Mutating an antibody Fv against a DUF1805 protein

The target was the DUF1805 domain-containing protein from Massilicoli timonensis.

Target sequence: MKTMQLHGEYFIAVTIRLPHNEIRLITCTHGILCTAQFSVSFTQEHRSQCVMAIVEQGDSFEELLESQIISCTAAAAAKGITVGMSGEEALFGMFS

Starting Fv, with heavy (H:) and light (L:) chains each numbered sequentially: VH: EVQLQQSGTVLARPGASVKMSCEASGYTLTSNFMHWLKKRPGQGLEWIGTIVLSNGETSYNQRFKGKAKLTAVTSTSTAYMELSSLTNEDSAVYYCTRPDVTRKSAHSLAYWGQGTTLTVSS VL: DIQMTQTTSSLSASLGDRVTISCRASQDIRNRLTWYQQKPDGTVKLLIYYTSKLESGVPSRFSGSGSGTDYSLTISNLEQEDVANYFCQQAHGGIYTFGGGTKLEIK

Structure prediction before any mutation:
């Protein structure tokens, strides 16, 4: 886990190493930016309570931040987060 | 190479609905997004909306909510746009476009269909 | 929505000239600016992304610059094939907006 700073705000960058794969996510106290692969670890009930924005792939943290989100949870949508936002835009939307 | 093939010219009456298609061919590692744009003579392009091809999630320009409906069929690599309650203002050329996942700017539209012309006349 | 403005709707220039096409955003777009070329037959090609990065296969006589709200496309050593409409685009928040275009003609 590493602390990440973006535009004066702090986030936690996480790499989960698996056999033949790596999963990356960026989290803070307000929510999670993650990949589709990681999102399947949550039940639909738990995802409905979490502020979560989901990209398809995240082979680097730069890719997570620059990719457009393909889905988000209802809690994220309530904060104005929508598909087509960049990961970075979605992360800052979580602070609202 | 990626090609986006759009359905042909449509002539329609006011009040009707039309459904047009955009089929991807040339199997590639393109973005999971399809965007739809409107072009009228003398005006700039307008973004209608975006569909995520794998899950059907959509985002619409507020001006097109209730006018346009985006759907997709993954098995045929085809996206669809339905325009309802047609008026003369809907007469335009409509484009489908996709980003390329191999570049770092997914917001740039690398692939464009040839356009579908819709003419609404009484 | 972020409005994109191209105040020059048409330009006329000579072969070999250098022309500059301007694009202004209604608010800061953090260099996320894309330029497109639309030929008279209607085909659209991506020219430049991230303000200044050339798309593969685009001649080096095309260049882009700018920051904040003000952006430019420069075409050096104009060739006949450069007759086209040039327009800019941004996508902040997943909401796409486009400049009205600048038509380039060779006299």

All structures and binding effects here were computed rather than measured, and would need confirming by experiment.

The first step was H:N32Y, and the predicted binding came out greatly weakened relative to the starting sequence. In CDR-H1, H:Asn32 had only grazed the target's Glu56 and Ile70. With tyrosine there, the Fv could not be placed reliably on the target, leaving no new contacts to interpret.

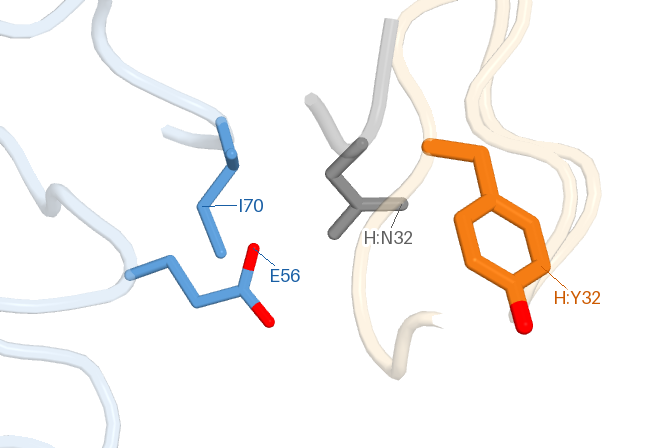
H:N32Y on the parent's pose near target Glu56 and Ile70, with the old side chain gray, the new one orange and target residues blue. Each close-up shows one of several predicted models, with close polar atoms joined by dashes; only those that persist from model to model count as bonds in the text.

H:N32S was worth a look, because it severely impaired predicted binding. Serine is small and polar, yet it too gave no dependable pose. Bulk alone therefore could not explain both losses, and asparagine's faint contacts did not explain them either.

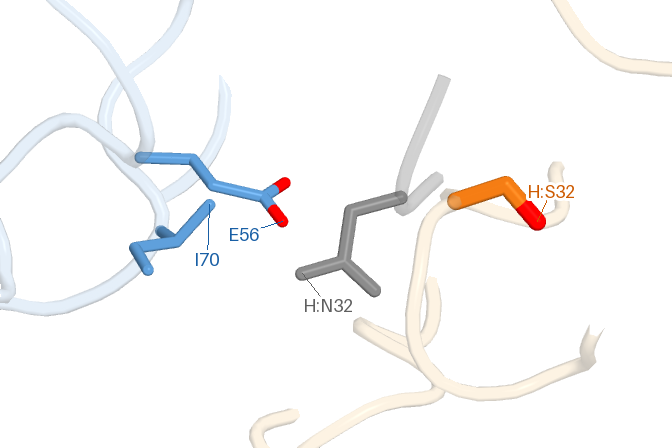
H:N32S on the parent's pose, with target Glu56 and Ile70.

When the binder carried H:S59T, it was predicted to bind far less strongly. H:Ser59 in CDR-H2 had brushed the target's Thr82 and Val83. Threonine keeps the hydroxyl and adds just a methyl group, but the binding mode became uncertain, perhaps because there was little spare room.

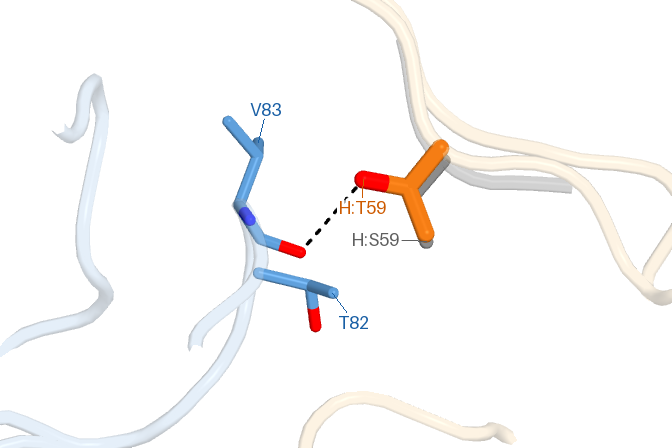
H:S59T, with target Thr82 and Val83.

For L:H92R, the computed call was much weaker binding. L:His92 in CDR-L3 had rested against the target's Glu89 and hydrogen-bonded to it. Arginine might seem a natural partner for glutamate, but no convincing complex emerged, suggesting that the compact ring's fit mattered more than positive charge.

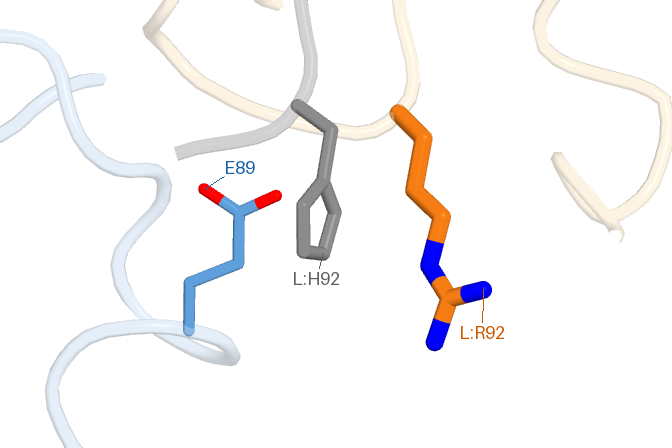
L:H92R on the parent's pose, with target Glu89.

H:E57L deserved attention, because it improved predicted binding. In CDR-H2, H:Glu57 had lain against the target's Val83, and leucine kept that contact while also reaching Ser71. A nonpolar side chain probably suited the valine better than a carboxylate, which is costly to shield from water. This variant became the parent sequence, the base for further mutations.

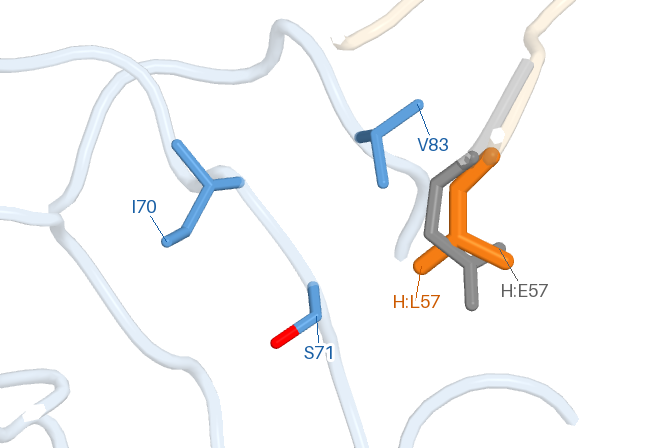
H:E57L, with target Ile70, Ser71 and Val83.

With H:A106R added, the binder was expected to hold the target more strongly. H:Ala106 in CDR-H3 had simply leaned on the target's Gln68, whereas arginine formed a salt bridge with Glu63 and a hydrogen bond to Ser67. Its length and charge apparently gave it polar partners that a methyl group could not use. The mutation joined H:E57L in the parent sequence.

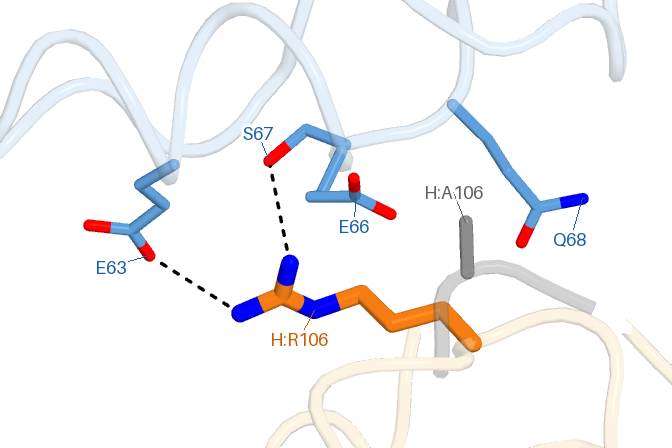
H:A106R, with target Glu63, Glu66, Ser67 and Gln68.

The next step, H:V52I, left modelled binding greatly weakened relative to the parent sequence. H:Val52 in CDR-H2 had nestled against the target's Ile70 and Val83. Isoleucine is also hydrophobic and only one carbon larger, so the loss of a well-defined pose suggested that valine already filled the space.

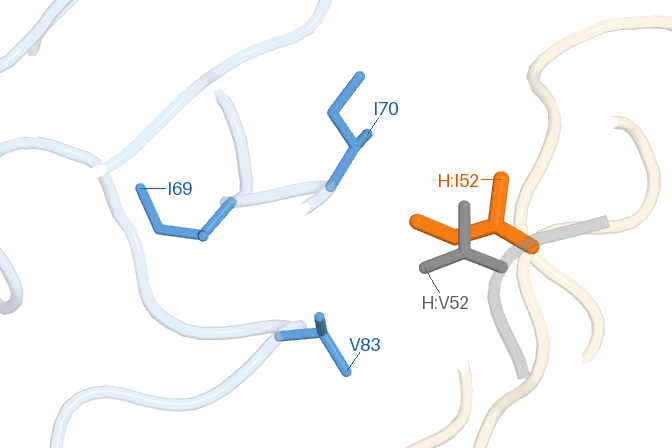
H:V52I on the parent's pose, with target Ile69, Ile70 and Val83.

H:N32W merited a look, because it sharply reduced predicted binding. In this parent sequence H:Asn32 only skimmed the target's Glu56, and tryptophan yielded no trustworthy arrangement. Neither of the aromatic rings tried seemed to suit this part of CDR-H1.

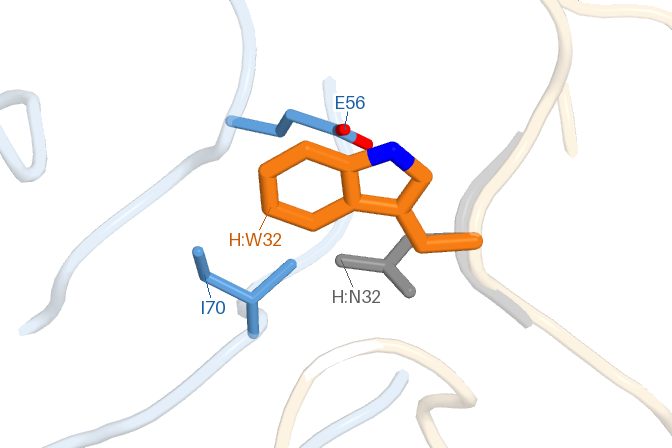
H:N32W on the parent's pose, with target Glu56 and Ile70.

Given L:G93D, the binder was computed to bind far less strongly. L:Gly93 in CDR-L3 had hydrogen-bonded through its backbone to the target's Glu89, while the aspartate variant found no settled position. Aspartate may have repelled that glutamate, or disfavored a backbone shape that glycine adopts easily.

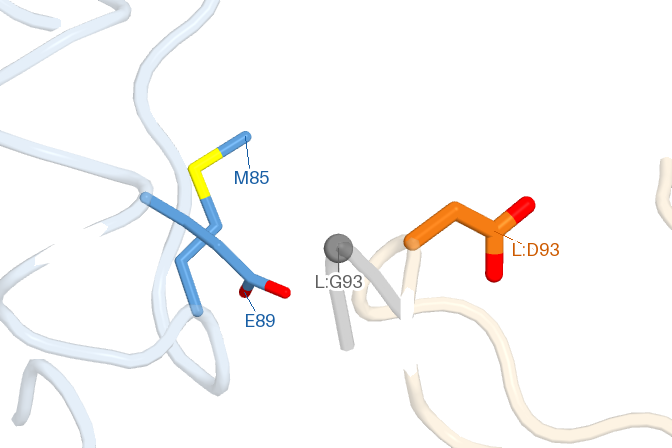
L:G93D on the parent's pose, with target Met85 and Glu89.

For H:N32K, predicted binding was essentially unchanged relative to the parent sequence. The glancing contact with the target's Glu56 became a backbone hydrogen bond, and H:Arg106 gained a hydrogen bond to the target's Gln57. A flexible, positive side chain may have been tolerable beside the glutamate, but the extra bonds brought no clear benefit, and asparagine stayed.

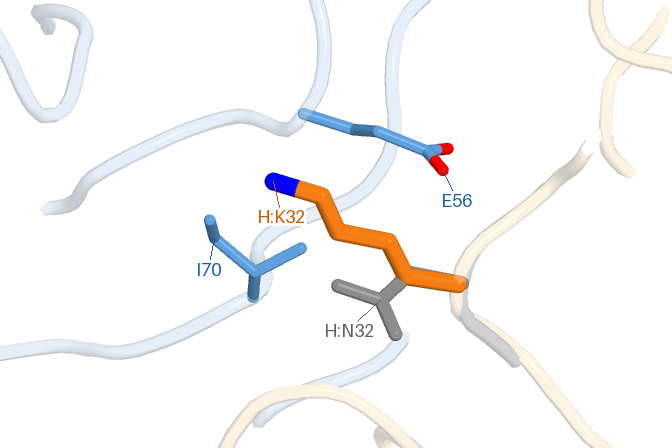
H:N32K, with target Glu56 and Ile70.

The pair H:L57I and L:G94F was of interest, because it badly impaired modelled binding. H:Leu57 had sat against the target's Ser71 and Val83, and L:Gly94 in CDR-L3 had lightly touched the target's Gly84, Met85 and Glu89. The double mutant had no reliable pose. Isoleucine branches nearer the backbone than leucine, and phenylalanine adds a ring where there was no side chain, so either could have spoiled the fit.

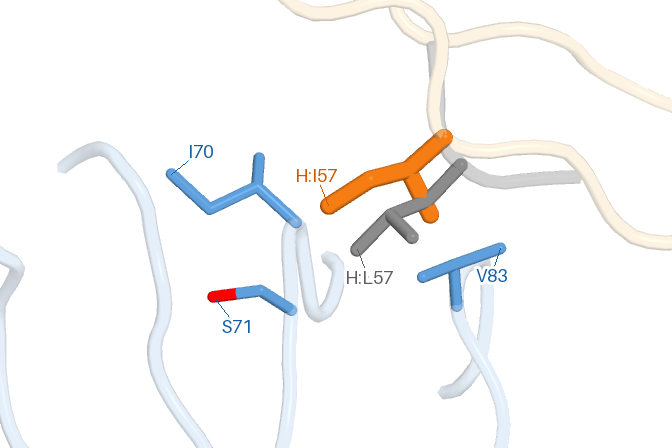
H:L57I on the parent's pose, with target Ile70, Ser71 and Val83.

When H:S59F and L:Y50K were made together, the binder was predicted to bind much less strongly. H:Ser59 had only marginal contact with the target's Thr82 and Val83. L:Tyr50 in CDR-L2, originally hydrogen-bonded to the target's Glu66, had no consistent partner by now. The variant's placement was unresolved. Crowding at H:59 would agree with the threonine result, but the two mutations' effects could not be separated.

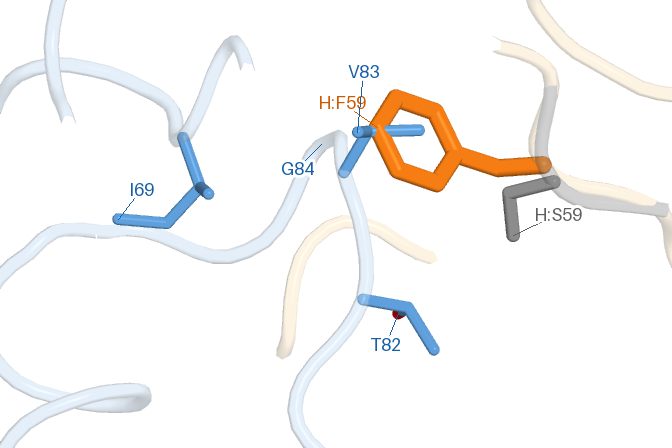
H:S59F on the parent's pose, with target Ile69, Thr82, Val83 and Gly84.

The computed call on L:G94E was binding far weaker than the parent sequence's. Glycine had just reached the target's Gly84, Met85 and Glu89, and glutamate gave no credible complex. The added bulk, a negative charge near the target's Glu89, or lost loop flexibility could each have been responsible.

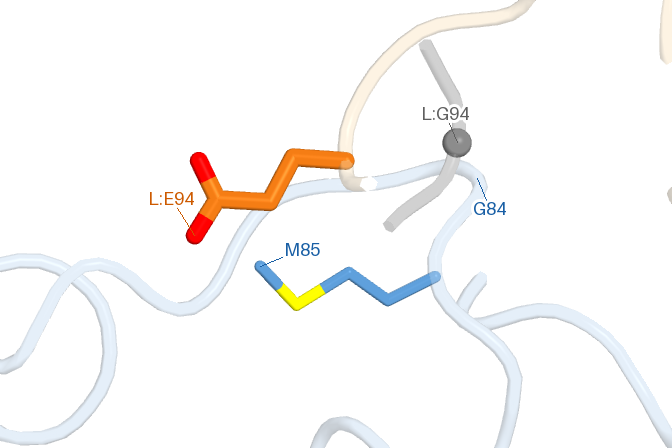
L:G94E on the parent's pose, with target Gly84 and Met85.

H:K104Y was worth examining, because it greatly lowered predicted binding. H:Lys104 in CDR-H3 had formed a salt bridge with the target's Glu62. Tyrosine instead lay against Glu66, and the Fv shifted. H:Phe33 lost its contact with the target's Ile69, and H:His107 lost its hydrogen bond to the backbone of the target's Gly84. The cost thus seemed to extend beyond the mutated residue.

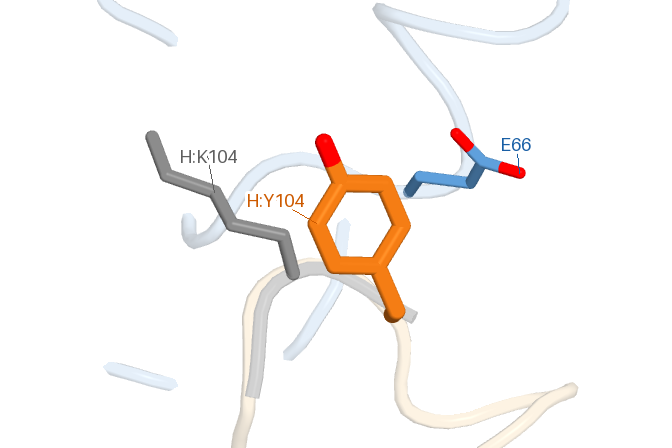
H:K104Y, with the parent laid onto the new pose, beside target Glu66.

With H:R106V, the binder was expected to bind far less strongly. Arginine had supplied the salt bridge to the target's Glu63 and the hydrogen bond to Ser67. Valine's short, nonpolar side chain can make neither, and no clear pose remained, supporting the idea that this position benefited from reach and charge.

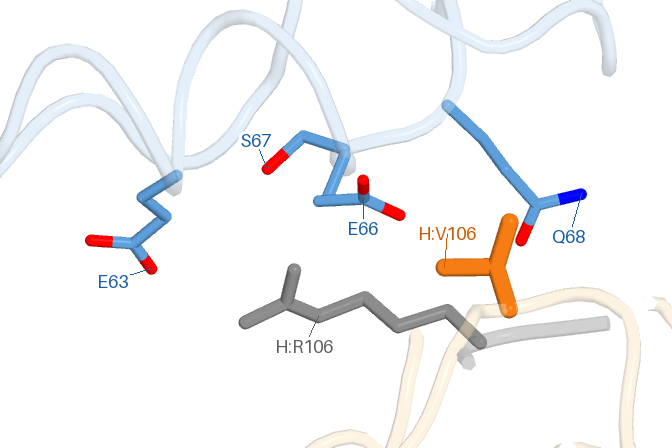
H:R106V on the parent's pose, with target Glu63, Glu66, Ser67 and Gln68.

For H:F33L with H:K104R, predicted binding improved relative to the parent sequence, and both were kept. H:Phe33 in CDR-H1 had covered the target's Gln68, Ile69 and Ile70, while leucine retained only Gln68. H:Arg104 gave up lysine's salt bridge to the target's Glu62 and merely grazed Glu66. Elsewhere, the target's Gln57 gained packing from H:Val101 and a hydrogen bond from H:Arg106. The local losses did not explain the improvement. CDR-H3 may have settled more favorably, but neither mutation could be credited alone.

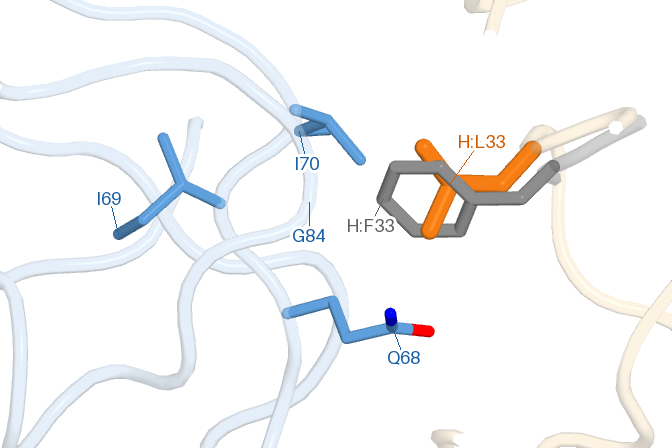
H:F33L, with target Gln68, Ile69, Ile70 and Gly84.

The best design overall carried H:F33L, H:E57L, H:K104R and H:A106R. It was predicted to bind far better than the start, with a confidently modelled interface.

Final sequence: VH: EVQLQQSGTVLARPGASVKMSCEASGYTLTSNLMHWLKKRPGQGLEWIGTIVLSNGLTSYNQRFKGKAKLTAVTSTSTAYMELSSLTNEDSAVYYCTRPDVTRRSRHSLAYWGQGTTLTVSS VL: DIQMTQTTSSLSASLGDRVTISCRASQDIRNRLTWYQQKPDGTVKLLIYYTSKLESGVPSRFSGSGSGTDYSLTISNLEQEDVANYFCQQAHGGIYTFGGGTKLEIK

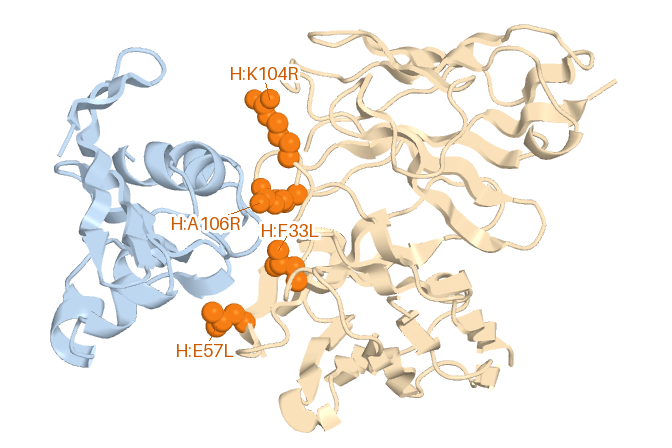
The whole final complex, with the target pale blue, the binder pale orange and the side chains that differ from the start as orange spheres.

So what did this target want? The predictions favored closely fitting aliphatic side chains over its Ile70, Ser71 and Val83, supplied by H:Val52 and H:Leu57, with H:Asn55 hydrogen-bonding to the backbone of that isoleucine. The target's Gln68 was surrounded by packing from H:Leu33, H:Arg106 and H:His107, and by hydrogen bonds from H:His107 and L:Tyr96.

For the target's glutamates, the favored partners were positive or hydrogen-bonding groups. H:Arg106 paired with Glu63, L:Arg32 with Glu66 and L:Arg30 with Glu88, although only the first pairing was tested by mutation. H:Ser31 and the backbone of H:Asn32 met Glu56, while L:His92 and the backbone of L:Gly93 met Glu89.

The predictions argued against enlarging H:Val52 or H:Ser59, putting acids at L:Gly93 or L:Gly94, and swapping L:His92 for arginine. They also disfavored tyrosine, tryptophan or serine at H:32, tyrosine at H:104 and valine at H:106. Matching the target's chemistry appeared to help only where the side chain's shape also fitted.